# Antibody substitutions at the helical face of an ArsR-type domain

The antibody Fv studied here covers a largely helical surface of an HTH arsR-type domain-containing protein. The site spans two neighbouring helices and their connecting loop, offering exposed backbone and a small hydrophobic patch, with arginines at its edges. All structures and binding effects described here are computed, not measured.

Target sequence: MLNHADAIDRIFRALADPTRRGLIERLSAGPAAVGALAEPLDMSLAAVVQHVQVLQEAGLIRTEKVGRVRTCQLAPDAFEPIREWIDARRTPWESRLDALGEVLAERSEPDQE

Starting Fv: VH: QVQLVQSGAEVKKPGASVKVSCKASGYDIADYAMNWMRQAPGQGLEWMGWIAELVDVTKYADKFQGRVTFTLDTSISTAYMELSRLRSDDTAVYYCARGDLDDSALDYWGQGTLVTVSS VL: DVVMTQSPLSLPVTLGQPASISCRSSQSLLLEEDNNLLHWYLQKPGQSPQLLIYKASDRFSGVPDRFSGSGSGTDFTLKISRVEAEDVGVYYCMQALYSPLTFGQGTKLEIK

Co-folded model of the target and the binder:
């Protein structure tokens, strides 16, 4: 079982590679077999399989057998750990703007119907 | 034990087709890629392409695109390579070989099938 | 296509002496930190090729330890520490990072 620091490290390491980012973008459009992922690339199957394994170990994709073919898809909530990490890096100014917006929304809530 | 046994030698005329079989034993052919190579007399090895059902891929080297077809029949653990519109320079020994999906190392090879194309 | 260049193409060796075969790739074969997708095969006279070394340096099952592979990126070497009569044949390197898979021209090892 990965601890939180290891999970974030695996995700960033997995996404540091432009090929793996391209695979993620393709899978955002829907599931695909490894062969379909490899089709537009000049890489061998072995190279694509290893990239898929890195993405899978980072929790970014999952694979399932659909019939006799193993299909890749984005994991649900795959990016949640890094989204949380990124959100925690918001500047104090951005946090103050959000708070001001909430106050302004409450005070300017219309009495009109 | 892993073993790949190919069909016997063939003599063909130009313009004909040939279908070479490769029967696997000792493993499930659905779990690996099957690669096809050929070797013309006195020449080096040439990769023709591969088929891997588990990951839904069939790839042909550009030189053979449009003339070659790979198929698998997993029920009898047999791979097939069919080459059409044969020419005299297709005379070669044709090999099947199992490729690991992780590294494409060709760890077990068939014994080879000599295909002779003569006018 | 990735071009694989072997040197020498003909390698006569005295029995019991070391032998070294070079393989150069037109592009890097390093996928990750230490994962080079470069494999070596031996084709003995009248036989199918057989895998010797995979991923540049890993010996395949049953291959004697007098065979070793080294190198990374674009430059690779197969070494035989003491050549035996059964080592005669043609040695091929093959890259497995790019499609199509490509072989070197072959190095014919003979006992002189």
């Amino acid at each position: 079982m990965l601890n939180h620091a290891d999970a974030i490290d695996r995700i960033f390491r997995a996404l540091a590679d432009p090929t793996r980012r391209g695979l993620i973008e393709r899978l955002s459009a829907g599931p695909a077999a490894v062969g379909a992922l490899a089709e537009p690339l000049d890489m061998s199957l072995a190279a694509v399989v290893q990239h898929v394994q890195v993405l899978q170990e980072a929790g970014l994709i999952r694979t399932e057998k659909v019939g006799r073919v193993r299909t890749c898809q984005l994991a649900p909530d795959a990016f949640e750990p890094i989204r949380e990490w990124i959100d925690a890096r918001r500047t104090p100014w951005e946090s103050r703007l959000d708070a001001l917006g909430e106050v302004l929304a409450e005070r300017s809530e219309p009495d009109q119907e | 034990q892993v073993q790949l046994v190919q069909s016997g030698a063939e003599v063909k005329k130009p313009g004909a087709s040939v279908k070479v079989s490769c029967k696997a034993s000792g493993y499930d052919i659905a779990d690996y890629a099957m690669n096809w190579m050929r070797q013309a007399p006195g020449q080096g090895l040439e990769w023709m392409g591969w088929i891997a059902e588990l990951v839904d891929v069939t790839k042909y080297a550009d030189k053979f695109q449009g003339r070659v077809t790979f198929t698998l029949d997993t029920s009898i653990s047999t791979a097939y390579m069919e080459l059409s519109r044969l020419r005299s320079d297709d005379t070669a020994v044709y090999y099947c070989a199992r490729g690991d999906l992780d590294d494409s190392a060709l760890d077990y090879w068939g014994q080879g099938t000599l295909v002779t194309v003569s006018s | 296509d990735v071009v694989m260049t072997q040197s020498p193409l003909s390698l006569p060796v005295t029995l019991g002496q070391p032998a070294s075969i070079s393989c150069r790739s037109s592009q890097s074969l390093l996928l990750e930190e230490d994962n080079n997708l470069l494999h070596w095969y031996l084709q003995k006279p009248g036989q199918s090729p057989q895998l010797l070394i995979y991923k540049a340096s890993d010996r395949f099952s049953g291959v004697p330890d007098r065979f070793s592979g080294s190198g990374s990126g674009t430059d690779f070497t197969l070494k035989i520490s003491r050549v035996e009569a059964e080592d005669v044949g043609v040695y091929y390197c093959m890259q497995a990072l790019y499609s199509p898979l490509t072989f070197g021209q072959g190095t014919k090892l003979e006992i002189k």

Binder residues are marked HC (heavy chain) or LC (light chain), and unmarked residues belong to the target. Numbering is sequential along each chain, not by an antibody scheme.

Initially, CDR-H2 and CDR-H3 surround target L45, CDR-L3 hydrogen-bonds to D42 and S44, and CDR-L1 reaches R20, A47 and Q50. Each trial modifies the template, meaning the best design so far.

## Trial 1: HC E53L and LC S99A

With HC E53L and LC S99A, the Fv is predicted to bind more tightly and becomes the template. HC E53 forms a salt bridge with R68, whereas leucine only grazes R68 and V69. LC position 99 keeps its backbone hydrogen bond to D42, which needs no serine hydroxyl. The salt bridge appears dispensable, though neither substitution can be credited alone.

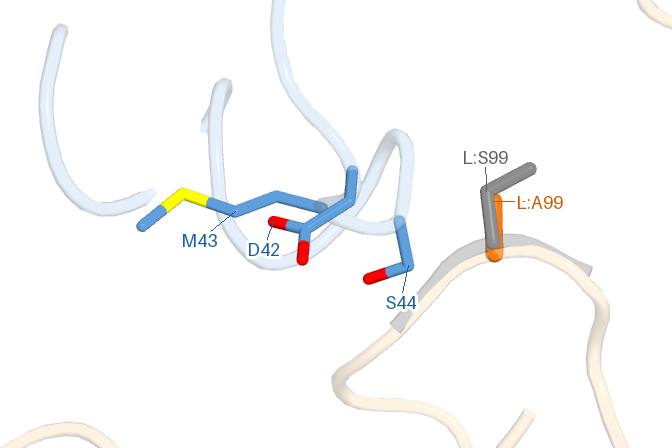
LC S99A beside D42, M43 and S44, with the old side chain gray, the new one orange and target residues blue. Here and below, any dashes link polar atoms that lie close in one sampled model; the text counts only contacts that most of the models share.

## Trial 2: HC S104W

HC S104W is predicted to be strongly deleterious. The serine, in CDR-H3, lightly touches A46, while the tryptophan variant yields no reliable model of the complex. The indole may be too large for the space beside this helix, but there are no new contacts to confirm that.

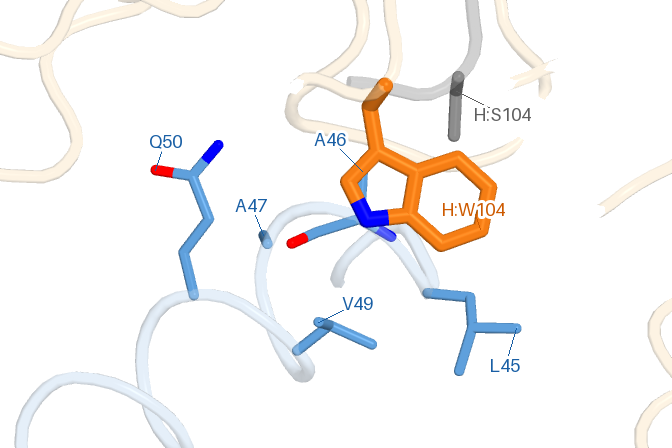
HC S104W with target L45, A46, A47, V49 and Q50.

## Trial 3: HC D56Y

HC D56Y gives a poorer predicted binder. Aspartate and tyrosine both rest against V69 on the target's strand, so the aromatic ring finds no additional partner for CDR-H2. The contacts do not explain the decline.

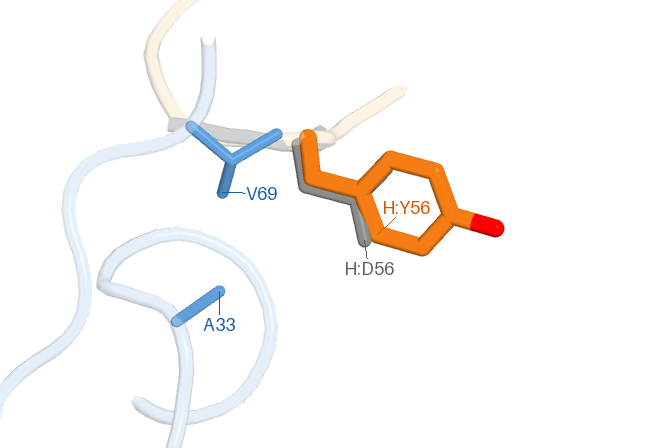
HC D56Y with target A33 and V69.

## Trial 4: HC L101N

The CDR-H3 substitution HC L101N is expected to hurt. Leucine packs against L45, whereas asparagine merely brushes A46 and V49, and HC V57 also loses its L45 contact. A short polar amide is probably a poor cover for this hydrophobic patch.

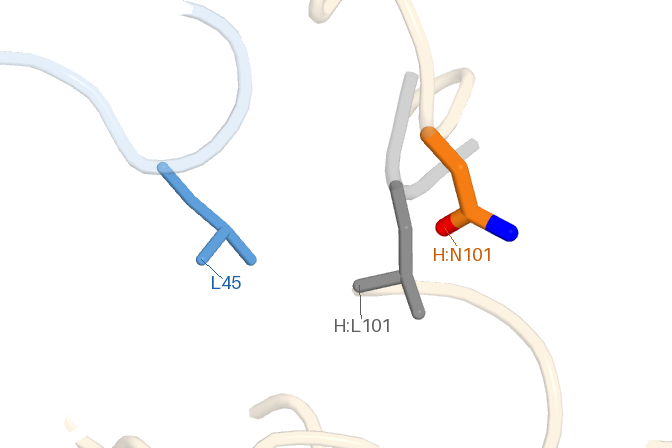
HC L101N with target L45.

## Trial 5: HC D102K and HC D103T

Together, HC D102K and HC D103T are predicted to be beneficial, and both enter the template. HC D102 has only glancing contact with A46 and V49 at this stage; the lysine hydrogen-bonds to Q50 through its backbone. HC position 103 stays at the fringe of A46. Removing adjacent negative charges may help CDR-H3 settle against the helix, although the two contributions cannot be separated.

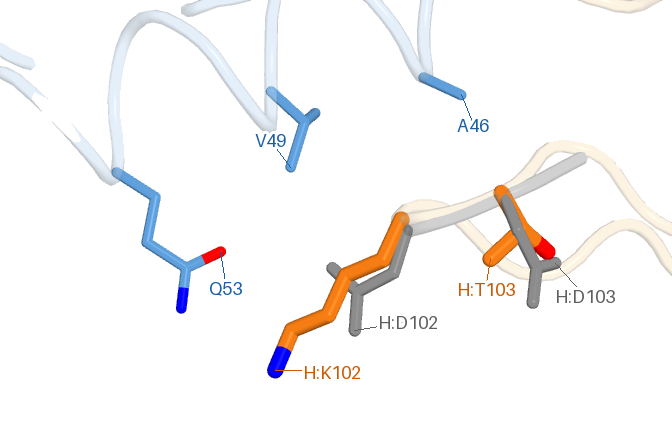
HC D102K and HC D103T with target A46, V49 and Q53.

## Trial 6: LC A96S and LC A99V

The variant carrying LC A96S and LC A99V is predicted to bind more weakly. Both CDR-L3 positions keep their backbone hydrogen bonds, to S44 and D42 respectively, and valine adds packing against S44. No lost contact accounts for the result; larger side chains may fit less comfortably where the backbones approach closely.

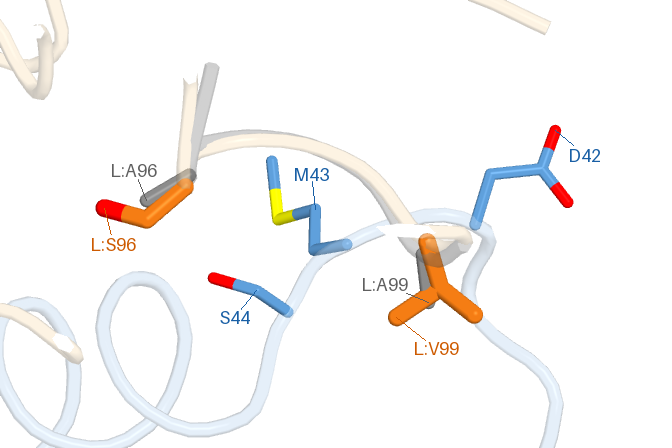
LC A96S and LC A99V with target D42, M43 and S44.

## Trial 7: HC V55E

HC V55E is expected to help and is carried forward. Valine, in CDR-H2, contacts V34 and L45 and shares a backbone hydrogen bond with G35. Glutamate instead lies against A33 and G35 and hydrogen-bonds to the backbone of V34, G35 and A36. These residues begin a helix, where amide groups lack their usual partners, so a longer polar side chain plausibly suits the site better than valine.

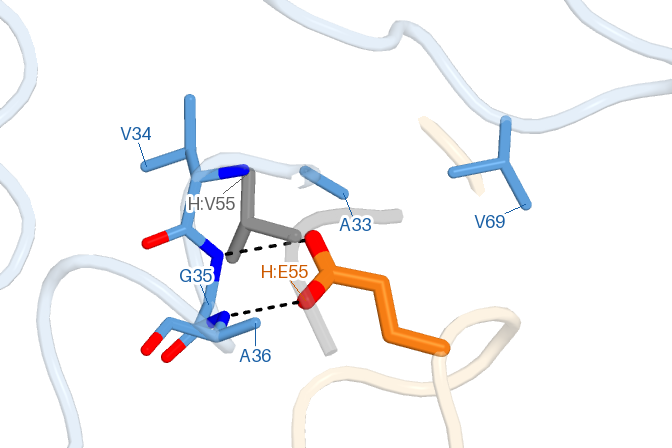
HC V55E with target A33, V34, G35, A36 and V69, the old binder superimposed on the new pose.

## Trial 8: HC D100V and HC S104G

Combining HC D100V with HC S104G is predicted to be neutral, so the template stands. Neither residue at HC position 100 contacts the target consistently. Glycine gives up the hydrogen bond that HC S104 now makes to the A46 backbone, while HC K102 gains packing against Q50. These changes may offset one another.

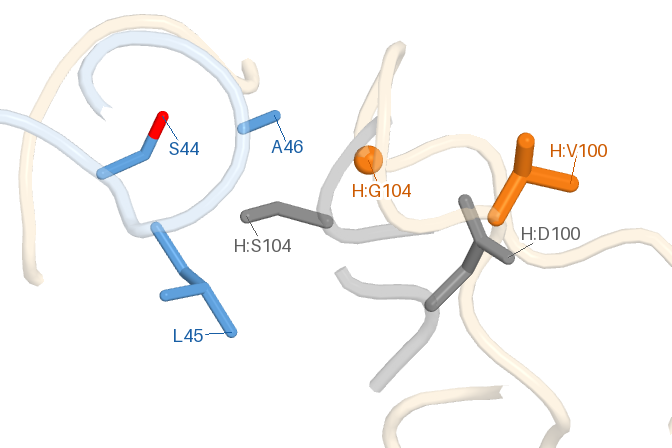
HC D100V and HC S104G with target S44, L45 and A46.

## Trial 9: HC L54D and HC K59H

HC L54D with HC K59H makes a poorer predicted binder. Leucine's packing against R68 gives way to marginal contacts with R68, V69 and R70, and aspartate forms no salt bridge to either arginine. HC K59 lies against E39 and hydrogen-bonds to the backbone of E39 and L41; the shorter histidine retains only the E39 bond. Either loss in CDR-H2 could be responsible.

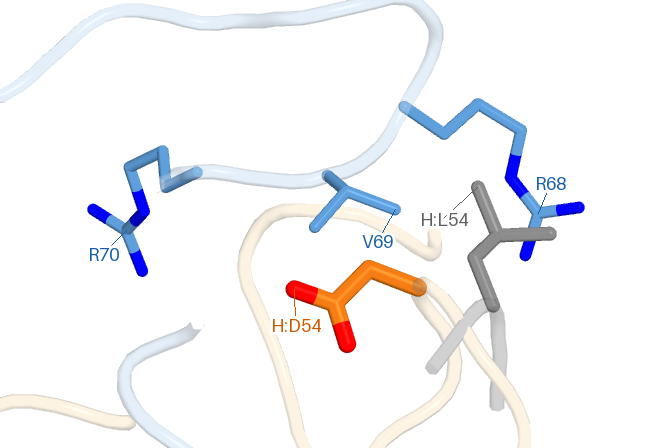
HC L54D with target R68, V69 and R70.

## Trial 10: HC E55Q

HC E55Q leaves predicted binding about the same and is not retained. Glutamine trades glutamate's hydrogen bonds at the helix start for a backbone bond to G35 and packing against V34 and L45, while HC L101 loses its L45 contact. The charge therefore seems unnecessary. Because glutamine's contacts resemble valine's, contacts alone do not explain the advantage of the polar residues.

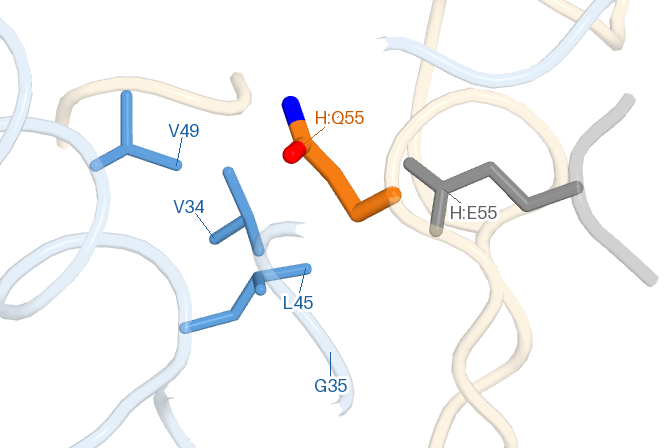
HC E55Q with target V34, G35, L45 and V49, the old binder superimposed on the new pose.

## Trial 11: HC K59Q and HC L101M

The pair HC K59Q and HC L101M is predicted to be deleterious. Glutamine loses lysine's hold on E39 and L41, whereas methionine preserves packing against L45. New hydrogen bonds from HC E55 to the R68 and R70 backbone, and LC L31 packing against H51, do not compensate. Losing the lysine is the likelier cause, though it is not tested alone.

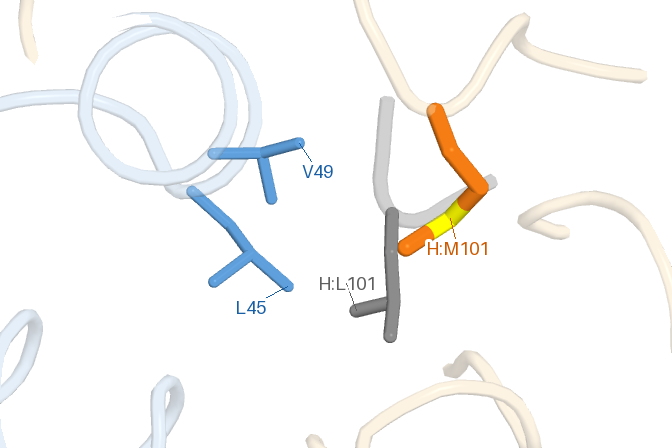
HC L101M with target L45 and V49.

## Trial 12: HC T58R

HC T58R is expected to make little difference, and the template is kept. Threonine and arginine both skim E39 from CDR-H2, so the added charge yields no salt bridge. Elsewhere, LC A99 gains contact with M43 and HC L101 loses contact with L45.

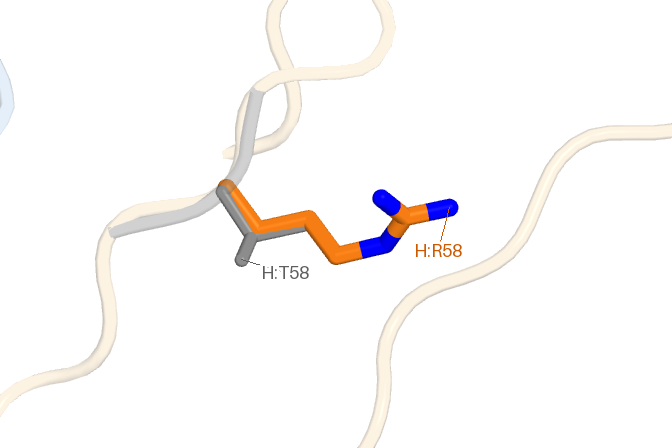
HC T58R, with no target residue near enough to be drawn.

## Trial 13: HC L54E and HC T103D

An Fv bearing HC L54E and HC T103D is predicted to bind more weakly. Packing at HC position 54 moves from R68 to V69, HC position 103 still grazes A46, and HC L101 loses its L45 contact. Both substitutions add negative charge. Trials 5 and 9 also suggest that acids are unfavourable at these positions, but none of these trials isolates the effect.

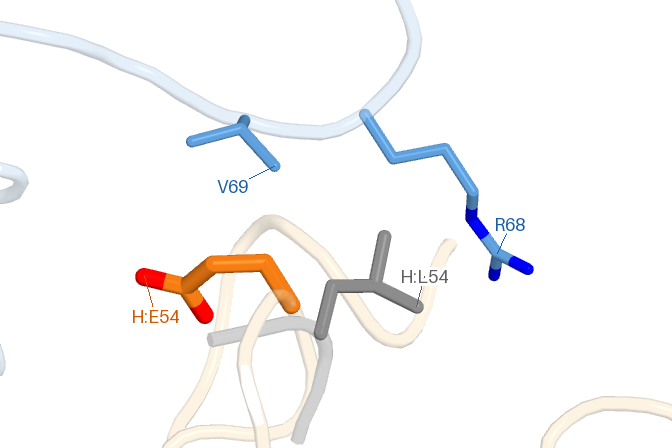
HC L54E with target R68 and V69.

## Trial 14: LC Y98N and LC A99T

LC Y98N and LC A99T are jointly expected to hurt. Asparagine, like tyrosine, only brushes D42, M43 and S44. Threonine keeps the backbone bond to D42 and replaces alanine's packing with another hydrogen bond. LC L31 gains contact with H51, while HC L101 loses L45. As in trial 6, a β-branched residue at LC position 99 may fit poorly, although the accompanying substitution could also matter.

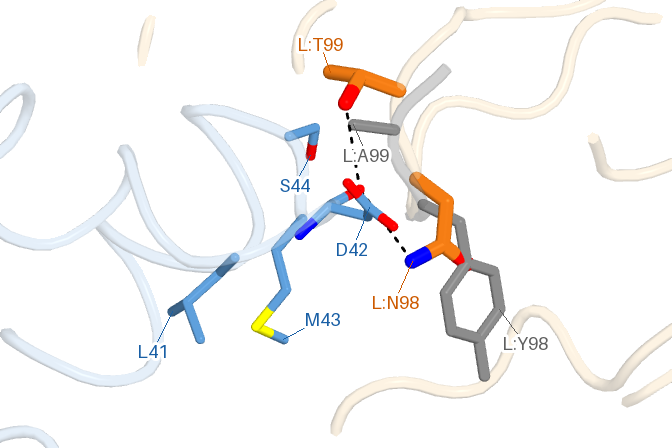
LC Y98N and LC A99T with target L41, D42, M43 and S44.

## Trial 15: LC L31F and LC Y98F

LC L31F plus LC Y98F is predicted to be neutral and is not adopted. In CDR-L1, phenylalanine keeps leucine's contacts with A47 and Q50 and extends to H51. LC position 98 remains peripheral to D42, M43 and S44 without its hydroxyl. The added packing brings no evident net benefit.

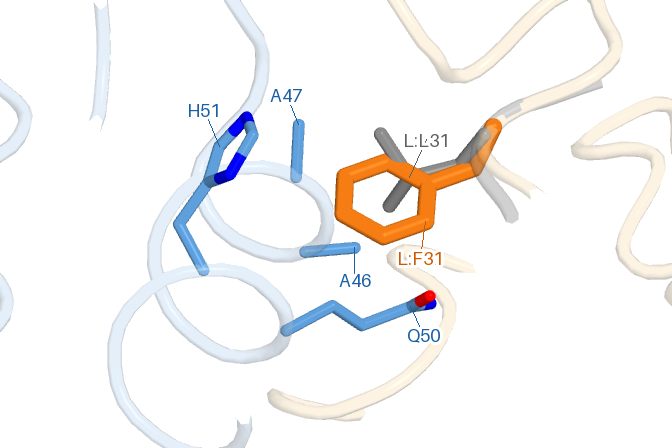
LC L31F with target A46, A47, Q50 and H51.

## Trial 16: HC L101Y and HC S104H

Introducing HC L101Y and HC S104H produces a poorer predicted binder. Tyrosine packs against V49 instead of L45, and histidine replaces serine's hydrogen bond to the A46 backbone with packing on that residue. LC L97 also loses a hydrogen bond to S44, suggesting that extra bulk in CDR-H3 disturbs the neighbouring light-chain contacts.

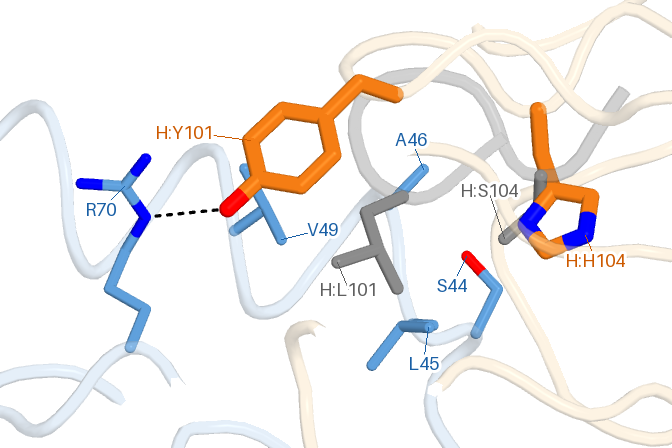
HC L101Y and HC S104H with target S44, L45, A46, V49 and R70.

## The resulting design and the target's preferences

The best design is the template from trial 7, carrying HC E53L, HC V55E, HC D102K, HC D103T and LC S99A. It is predicted to bind far more tightly than the starting Fv, and its interface is modelled with confidence.

Final Fv: VH: QVQLVQSGAEVKKPGASVKVSCKASGYDIADYAMNWMRQAPGQGLEWMGWIALLEDVTKYADKFQGRVTFTLDTSISTAYMELSRLRSDDTAVYYCARGDLKTSALDYWGQGTLVTVSS VL: DVVMTQSPLSLPVTLGQPASISCRSSQSLLLEEDNNLLHWYLQKPGQSPQLLIYKASDRFSGVPDRFSGSGSGTDFTLKISRVEAEDVGVYYCMQALYAPLTFGQGTKLEIK

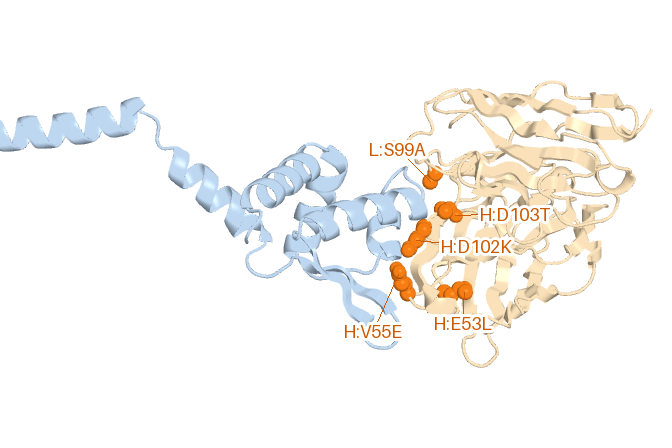
The final complex, with the target pale blue, the binder pale orange and side chains that differ from the start as orange spheres.

The predictions favour a binder that satisfies the target's exposed backbone. This means glutamate or glutamine at HC position 55 near G35, and probably lysine at HC position 59 for E39 and L41. LC A96, LC L97 and LC A99 engage D42 and S44 through their own backbone, and the two alanines appear best kept small.

Hydrophobic packing complements these bonds: HC W50 and HC L101 cover L45, HC V57 lies along the G35 helix, HC L54 meets R68, and LC L31 meets A47 and Q50. Salt bridges from HC D28 to R68 and from LC E32 to R20 flank the modelled site, though neither is tested.

The predictions disfavour bulk at HC position 104, asparagine at HC position 101 and tyrosine at HC position 56. Less certainly, since the evidence comes from paired substitutions, they also disfavour acids at HC positions 54, 102 and 103 and β-branching at LC position 99.